Scientist: The binder covers a patch of helices, strands and loops on RatA, the ribosome association toxin from Serratia.

The target sequence: MQHAQLNVEGVKNKSKAVEVNRWITIGKPALELQRLWCDPHTLPLIMSHFAKVDILNERESSWMVEDMLSQKWYWQNRITELQPGIAIYWQSLQGADLPNEGSLLFREAPAAKGTELSLRVIFEPPGGEMGKKIADWLNVVPKEIVSKALHRFKSLAETGEIPRVSPQPVGADRAKKEA

The starting minibinder: HELSWEEAFESLDDEEKRAIERLFEALENGDANVPDATVETAESAHRELVKRGQHAFSFFIYPLILSYKLLKESKQ

Modelled complex:
């Protein structure tokens, strides 16, 4: 069944949202890096430590996170704007278990050292109210996950390889996603 | 039946709360020396939250544990 008609929604409650900003410098031209990022194999590889990603078409991807007890969280993202060699913007679609949006910006690095990639992810945590202590925790935890993805992307871009992925989710996700 | 995140955290026993706090502190400080028993206690808290139906907060605990394991890998 096709879901091509869901609307983008992104993050609805900005006051509840958590923002992660990470950057990395990669010794390749911006257009080359943007094309690599958009390659259907890239996101599934670089995010595999955290999520199973399937690229559905040139603008849409599906995301699933499975925790240690096989709880599953699903959302879809759509690229809302692509500026060649400059930027990619996206938003999650209606019904996301983890509403999110963000951007990947490409800027020339100083001293001809390649391209600086700046990744900004904003997400709306599920569930009810949280106090300042837990909100502060949410500003820390996603950074390692995002940094790992960026370092994997740098390795892919500069060497053509990334380290072997962590153990894959159990096979049920293949059957459930295709049904 | 689903508690707020604050209520879910406060519903854990003291050992579980301390384990979660210890992992957060480890991430803040780049400290890869959290005892394995402390990590196991945080994993037990995750299981308990899932059993209780606290899915939102249990979802947060999973990335906390994952992030610590990634930090530990990076220090090897």
């Amino acid at each position: 069944m096709q879901h091509a008609q869901l609307n983008v929604e992104g993050v609805k409650n900005k006051s509840k949202a958590v923002e992660v900003n990470r950057w990395i410098t990669i010794g390749k031209p911006a257009l080359e890096l943007q094309r690599l990022w958009c390659d259907p194999h890239t996101l599934p590889l670089i995010m595999s430590h955290f999520a199973k990603v399937d690229i559905l078409n040139e603008r849409e991807s599906s995301w699933m996170v499975e925790d240690m007890l096989s709880q599953k969280w699903y959302w879809q993202n759509r690229i809302t704007e692509l500026q060649p060699g400059i930027a990619i913007y996206w938003q999650s679609l209606q019904g996301a278990d983890l509403p999110n949006e963000g951007s990947l910006l490409f800027r020339e690095a100083p001293a001809a050292k390649g391209t600086e990639l700046s990744l900004r992810v904003i997400f709306e945590p599920p569930g009810g109210e949280m106090g300042k202590k837990i909100a502060d925790w949410l500003n820390v935890v996603p950074k390692e996950i995002v940094s790992k993805a960026l370092h994997r992307f740098k390795s892919l871009a500069e060497t053509g390889e990334i380290p072997r992925v962590s153990p894959q989710p159990v096979g049920a996700d293949r059957a459930k996603k295709e049904a | 039946h689903e508690l707020s995140w604050e209520e879910a955290f406060e519903s854990l026993d003291d050992e579980e709360k301390r384990a979660i706090e210890r992992l957060f502190e480890a991430l803040e400080n780049g400290d890869a020396n959290v005892p394995d028993a402390t990590v196991e206690t945080a994993e037990s808290a995750h299981r308990e939250l899932v059993k209780r139906g606290q899915h939102a907060f249990s979802f947060f605990i999973y990335p906390l544990i994952l992030s610590y394991k990634l930090l530990k890998e990076s220090k090897q």

What is that surface like?

Colleague: Largely hydrophobic, with charged residues mixed in. All structures and binding changes here are computed, not measured. Each mutant is compared with the best design so far, initially the starting one.

Scientist: Take I20→V + P63→E. Binder I20 touches target W137, while P63 grazes V141 and I145. Is this a stronger predicted binder?

Colleague: No, about the same, so it isn't kept. V20 still meets W137, and E63 reaches target F50 with no evident benefit.

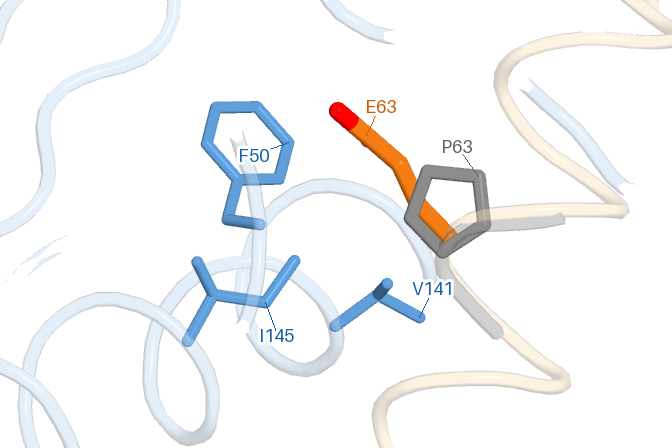
P63→E near target F50, V141 and I145, with the old side chain gray, the new orange and target residues blue. Dashes in these pictures mark polar contacts in a single prediction; only those that persist from model to model count as bonds in the text.

Scientist: Is L66→I + S67→Y + L70→A bad news? L66 touches target F50 and I145, S67 hydrogen-bonds to V141's backbone, and L70 meets H49, I145 and K148.

Colleague: Yes, predicted binding suffers badly, and no reliable complex emerges. Tyrosine may crowd the backbone while alanine leaves a gap.

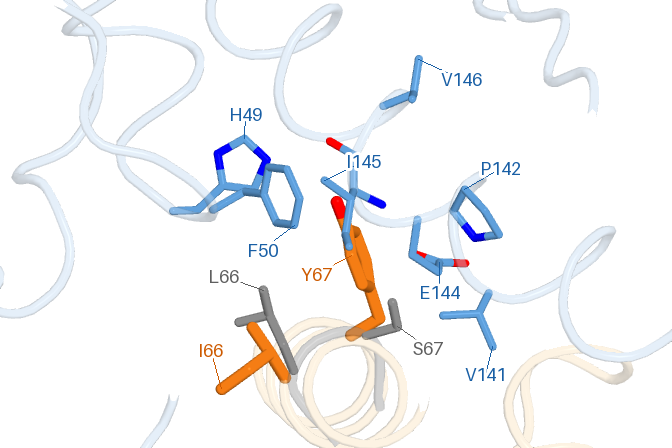
S67→Y and L66→I, overlaid on the earlier pose, near target F50, V141 and I145.

Scientist: How would you classify I20→W + H46→M? I20 touches target W137; H46 hydrogen-bonds to D67 and contacts M68 and L69.

Colleague: Strongly affinity-reducing, by prediction. W20 has no stable contact, and M46 keeps only M68 and L69. Methionine cannot supply histidine's hydrogen bond, which may contribute.

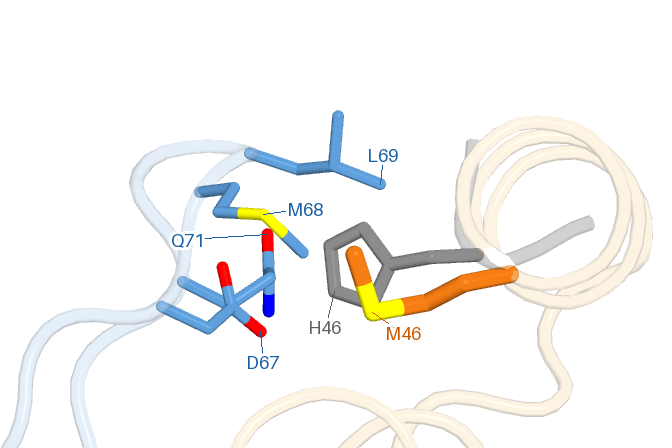
H46→M beside target D67, M68 and L69.

Scientist: W5 lies against target P125, P126, M130, I134 and L138; L66 and S67 flank I145 and V141. True or false: W5→F + L66→I + S67→N boosts affinity?

Colleague: False; computed affinity plunges, with no dependable pose. Both ends of the interface change, so the cause is unclear.

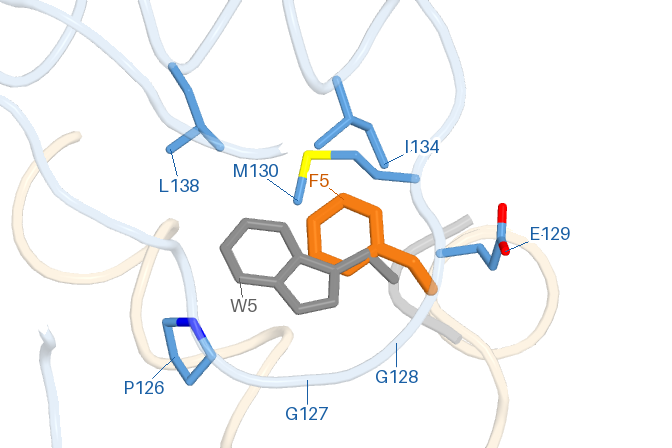
W5→F, overlaid on the earlier pose, near target P126, M130 and I134.

Scientist: Judge S4→N + F59→L. Loop residue S4 brushes target E129, and F59 rests on V65 and W73. Does binding drop?

Colleague: Yes, it is predicted to drop. N4 touches E129, while L59 keeps W73 but trades V65 for P126. An aromatic ring may fill that space better.

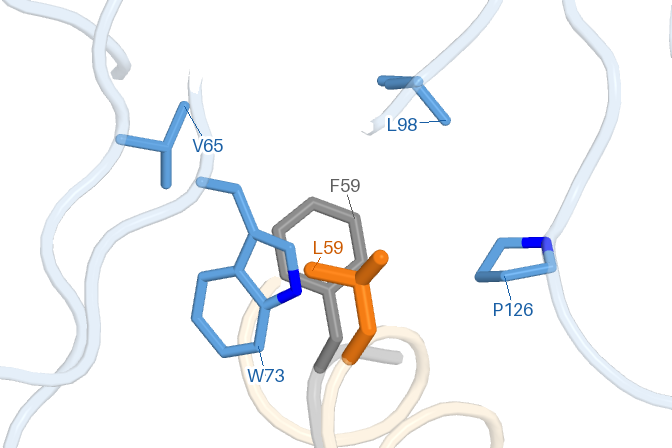
F59→L among target V65, W73, L98 and P126.

Scientist: Does F59→Q + L66→F reduce affinity? The old residues cover target V65 and W73, and F50 and I145, respectively.

Colleague: Yes, sharply in the prediction, which finds no trustworthy placement. Polar glutamine may suit its greasy surroundings poorly, or F66 may be too bulky.

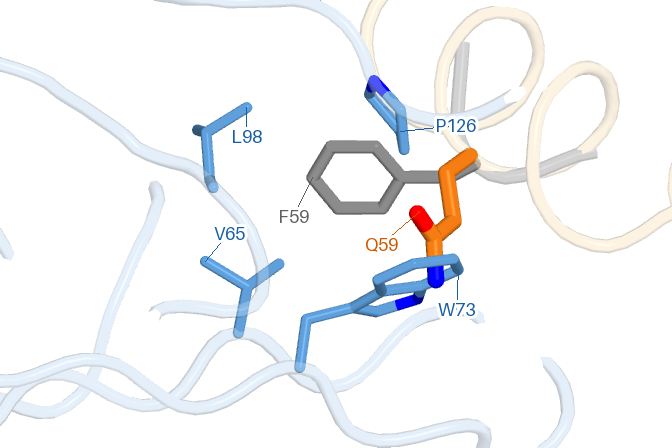
F59→Q, overlaid on the earlier pose, near target V65 and W73.

Scientist: E28 touches target V140, and K69 has no lasting contact. Is E28→K + K69→R a stronger binder?

Colleague: Yes, predicted stronger, and it becomes the best design so far. K28 still touches V140 and R69 remains unengaged, while binder L70 and L71 gain target E144. Added positive charge might suit that acidic neighbor, but the contacts don't settle it.

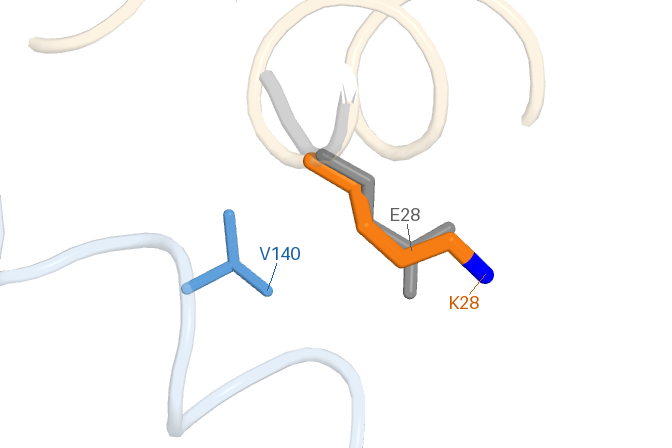
E28→K beside target V140.

Scientist: Is E43→D + H46→N bad news? In the binder's third helix, E43 touches target M68 and H46 bonds to D67.

Colleague: Yes, modelled binding suffers greatly. Both replacements only skim M68, and the hydrogen bond disappears. They are probably too short.

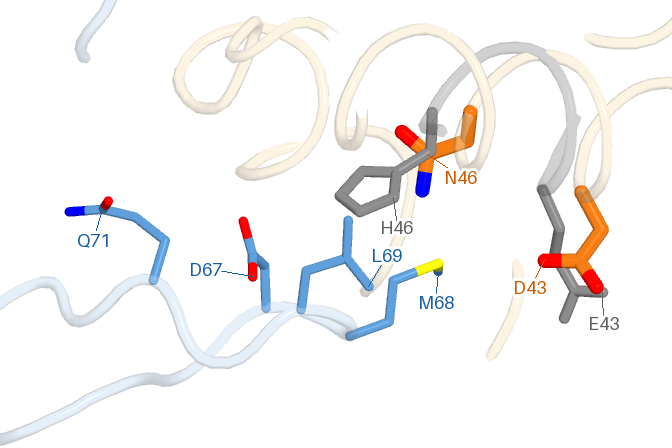
H46→N and E43→D near target D67, M68 and L69.

Scientist: Classify A56→Q + S67→Y + L70→W. A56 touches target P126, S67 bonds to V141, and L70 meets E144, I145 and K148.

Colleague: Heavily affinity-reducing in the model, with no credible pose. All three side chains grow, so crowding is plausible.

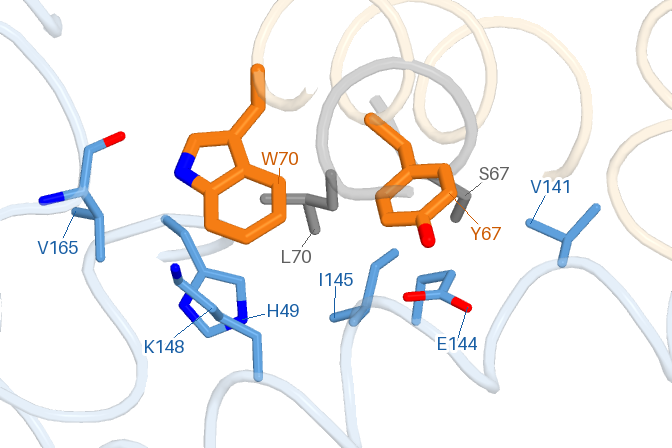
L70→W and S67→Y, overlaid on the earlier pose, near target V141, I145 and K148.

Scientist: True or false: W5→P + F24→V raises affinity? W5 hydrogen-bonds to target P126's backbone, and F24 covers W137 and V141.

Colleague: False; expected affinity falls steeply. P5 touches G127, M130 and I134 but loses P126, and V24 keeps only W137. Proline's lack of a hydrogen-bond donor may matter.

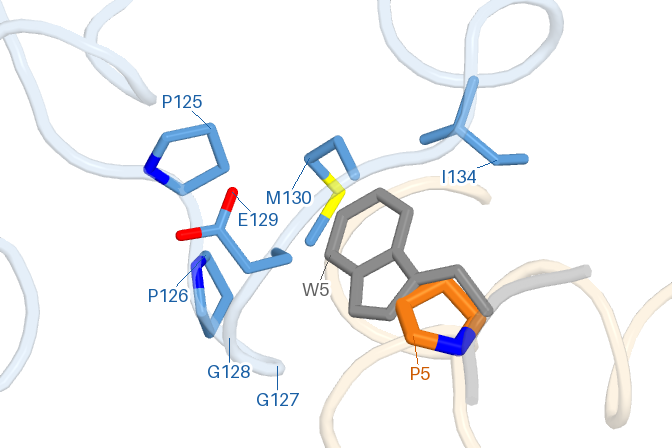
W5→P near target P126, G127, M130 and I134.

Scientist: Judge W5→Y + S58→N + S67→W. The originals hydrogen-bond to target P126, Q71 and V141, respectively. Does binding drop?

Colleague: Yes, predicted binding drops a long way, and the pose is uncertain. Tryptophan may not fit serine's space, though nothing isolates it.

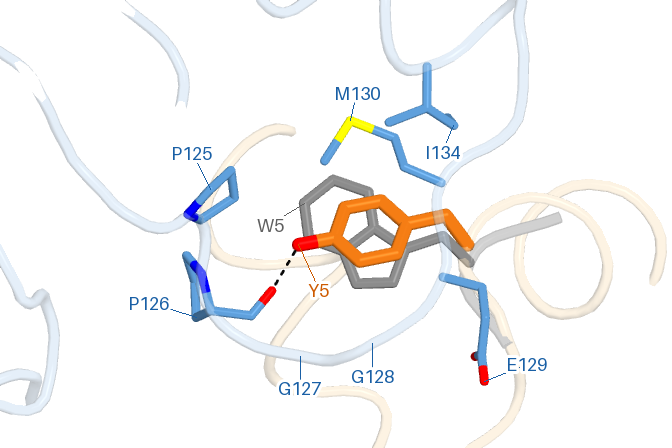
W5→Y near target P126, M130 and I134.

Scientist: Does S4→P + F24→V + Y62→F reduce affinity? S4 grazes target E129, F24 covers W137 and V141, and Y62 lies on V65, D67 and M68.

Colleague: No, it raises predicted affinity, making this the best design so far. P4 still grazes E129, V24 holds W137, and F62 keeps tyrosine's partners, so the hydroxyl seems dispensable. Binder F9 and F57 gain target I134. Since V24 is tolerated here, W5→P looks the likelier culprit earlier.

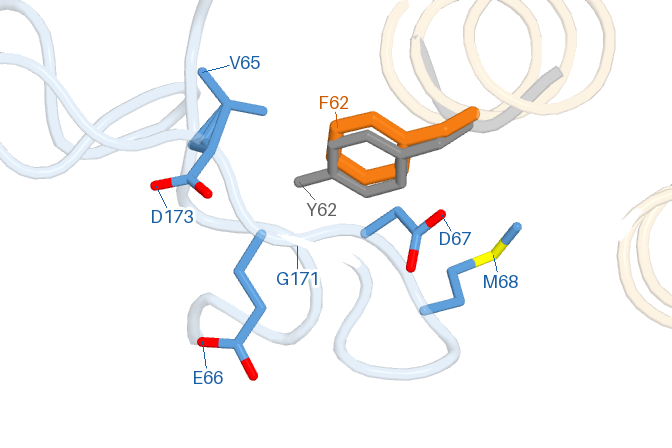
Y62→F beside target V65, D67 and M68.

Scientist: E6 shares a backbone hydrogen bond with target M130, and F62 spans V65, D67 and M68. Is E6→Q + F62→L a stronger binder?

Colleague: No, it is predicted far weaker, without a convincing complex. Losing the flat ring or the negative charge could be responsible.

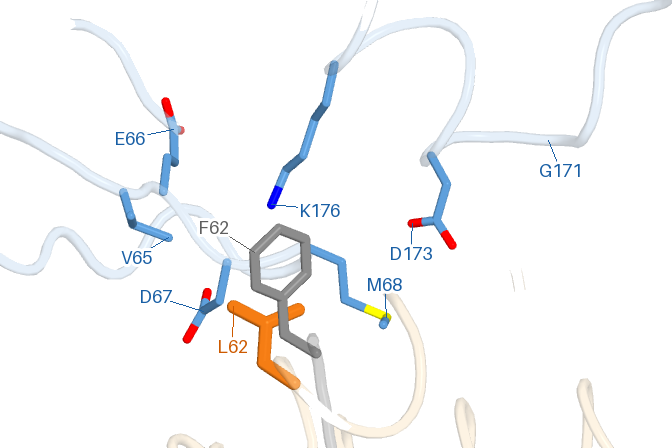
F62→L near target V65, D67 and M68.

Scientist: Is W5→Y + P63→V bad news? W5 bonds to target P126 and touches P125, M130 and I134; P63 skims V141 and I145.

Colleague: No, good news: computed binding rises, and this is now the best design so far. Y5 loses P125 but keeps the other contacts, and V63 settles against V141. Replacing proline may also steady the binder's fourth helix. Tyrosine evidently can fit, pointing suspicion at its earlier companions.

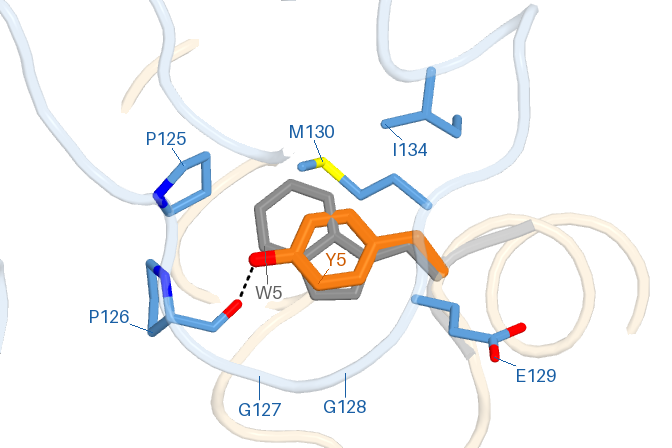
W5→Y beside target P126, M130 and I134.

Scientist: Classify L66→R + S67→D. L66 touches target F50 and I145, and S67 bonds to V141.

Colleague: Predicted neutral, so it isn't carried forward. R66 hydrogen-bonds to H49's backbone, and D67 of the binder to the backbone of target K143, E144 and I145, as aspartate often does at a helix's start. Binder L27, F60 and L64 lose V141, perhaps cancelling the gain.

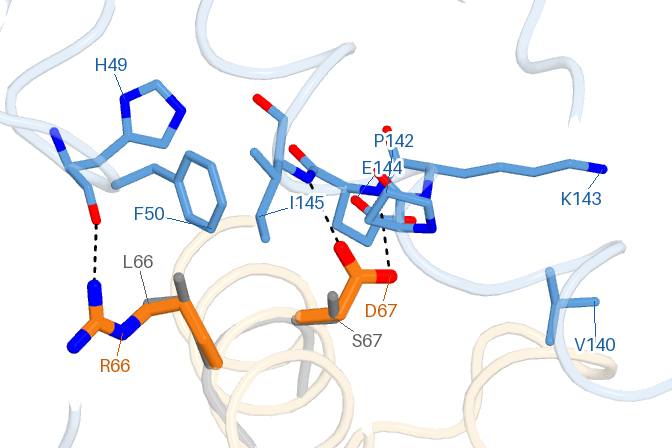
S67→D and L66→R near target H49, K143, E144 and I145.

Scientist: True or false: E6→D + S67→R boosts affinity? E6 touches target G131 and I134 and bonds to K133's backbone; S67 bonds to V141.

Colleague: False; predicted affinity collapses, leaving no reliable pose. Aspartate may fall short, or long, positive arginine may suit that backbone site poorly.

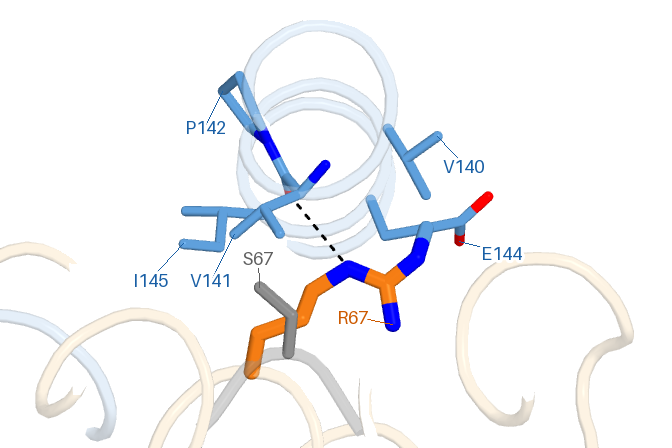
S67→R near target V141, E144 and I145.

Scientist: Judge I61→V + V63→L. I61 has no regular target contact, and V63 touches target V141. Does binding drop?

Colleague: No, it holds steady in the prediction, and neither change is kept. V61 stays unengaged, while L63 adds F50. Valine apparently suffices at 63.

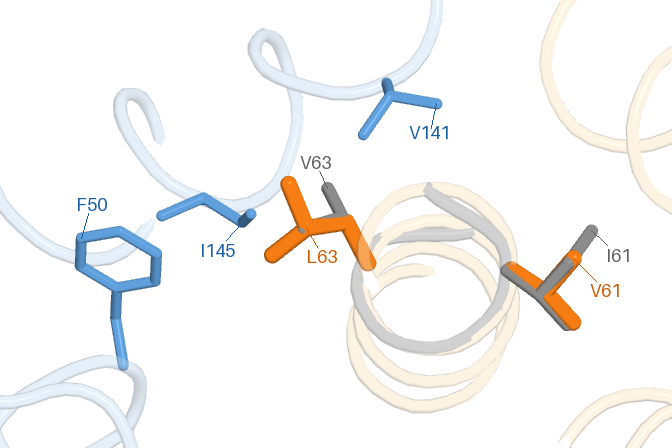
V63→L and I61→V, with target F50, V141 and I145.

Scientist: Does F9→W + F62→R + L70→Y reduce affinity? F9 touches target W137; F62 covers V65, D67 and M68; L70 meets H49, E144, I145 and K148.

Colleague: Yes, the predicted loss is large. W9 adds K133, but R62 abandons V65 and M68 while bonding to target E66's backbone, and Y70 retains only K148. Lost hydrophobic packing is a likely cause.

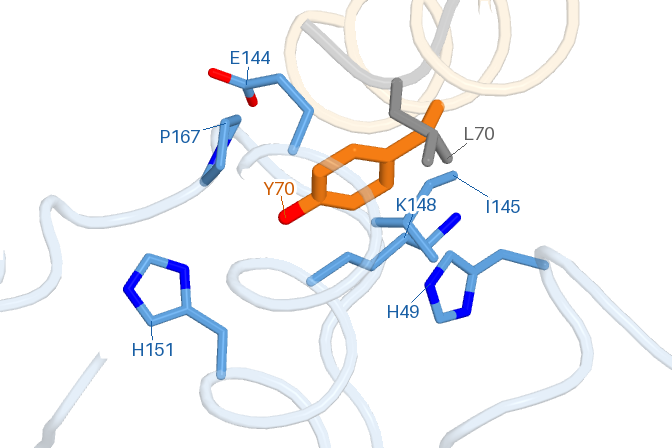
L70→Y near target H49, E144, I145 and K148.

Scientist: Which design is best overall?

Colleague: The one carrying S4→P + W5→Y + F24→V + E28→K + Y62→F + P63→V + K69→R. It is predicted to bind far better than the start, with a confidently modelled interface.

Its sequence: HELPYEEAFESLDDEEKRAIERLVEALKNGDANVPDATVETAESAHRELVKRGQHAFSFFIFVLILSYRLLKESKQ

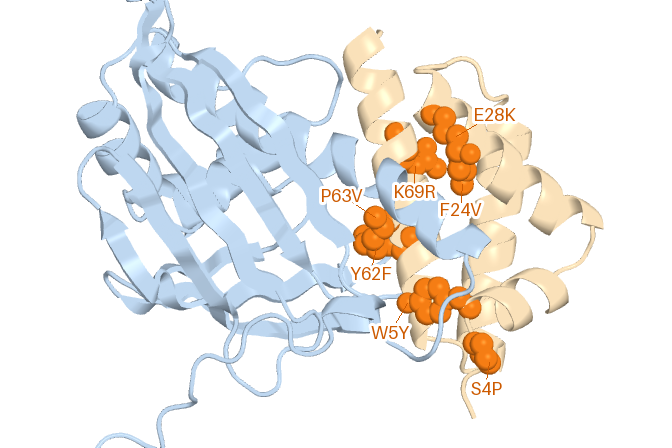
The whole final complex, with the target pale blue, the binder pale orange and changed side chains as orange spheres.

Scientist: So what does this target want from a binder?

Colleague: The predictions favor hydrophobic coverage edged with hydrogen bonds, though every mutant combines changes, so individual preferences are inferred. Binder position 5 suits an aromatic with a hydrogen-bond donor for target P126. Binder F9, I20, V24 and F60 surround target W137, and valine or leucine at 63 covers V141. Rings at 59 and 62 suit the surface around target W73, V65 and M68, with binder H46 bonding to target D67. Position 67 favors something small that bonds to backbone, serine or aspartate alongside R66, while leucine at 70 covers target I145.

The predictions argue against bulk at binder 67, proline at 5, losing the rings at 59 or 62, and replacing E6, H46 or L70.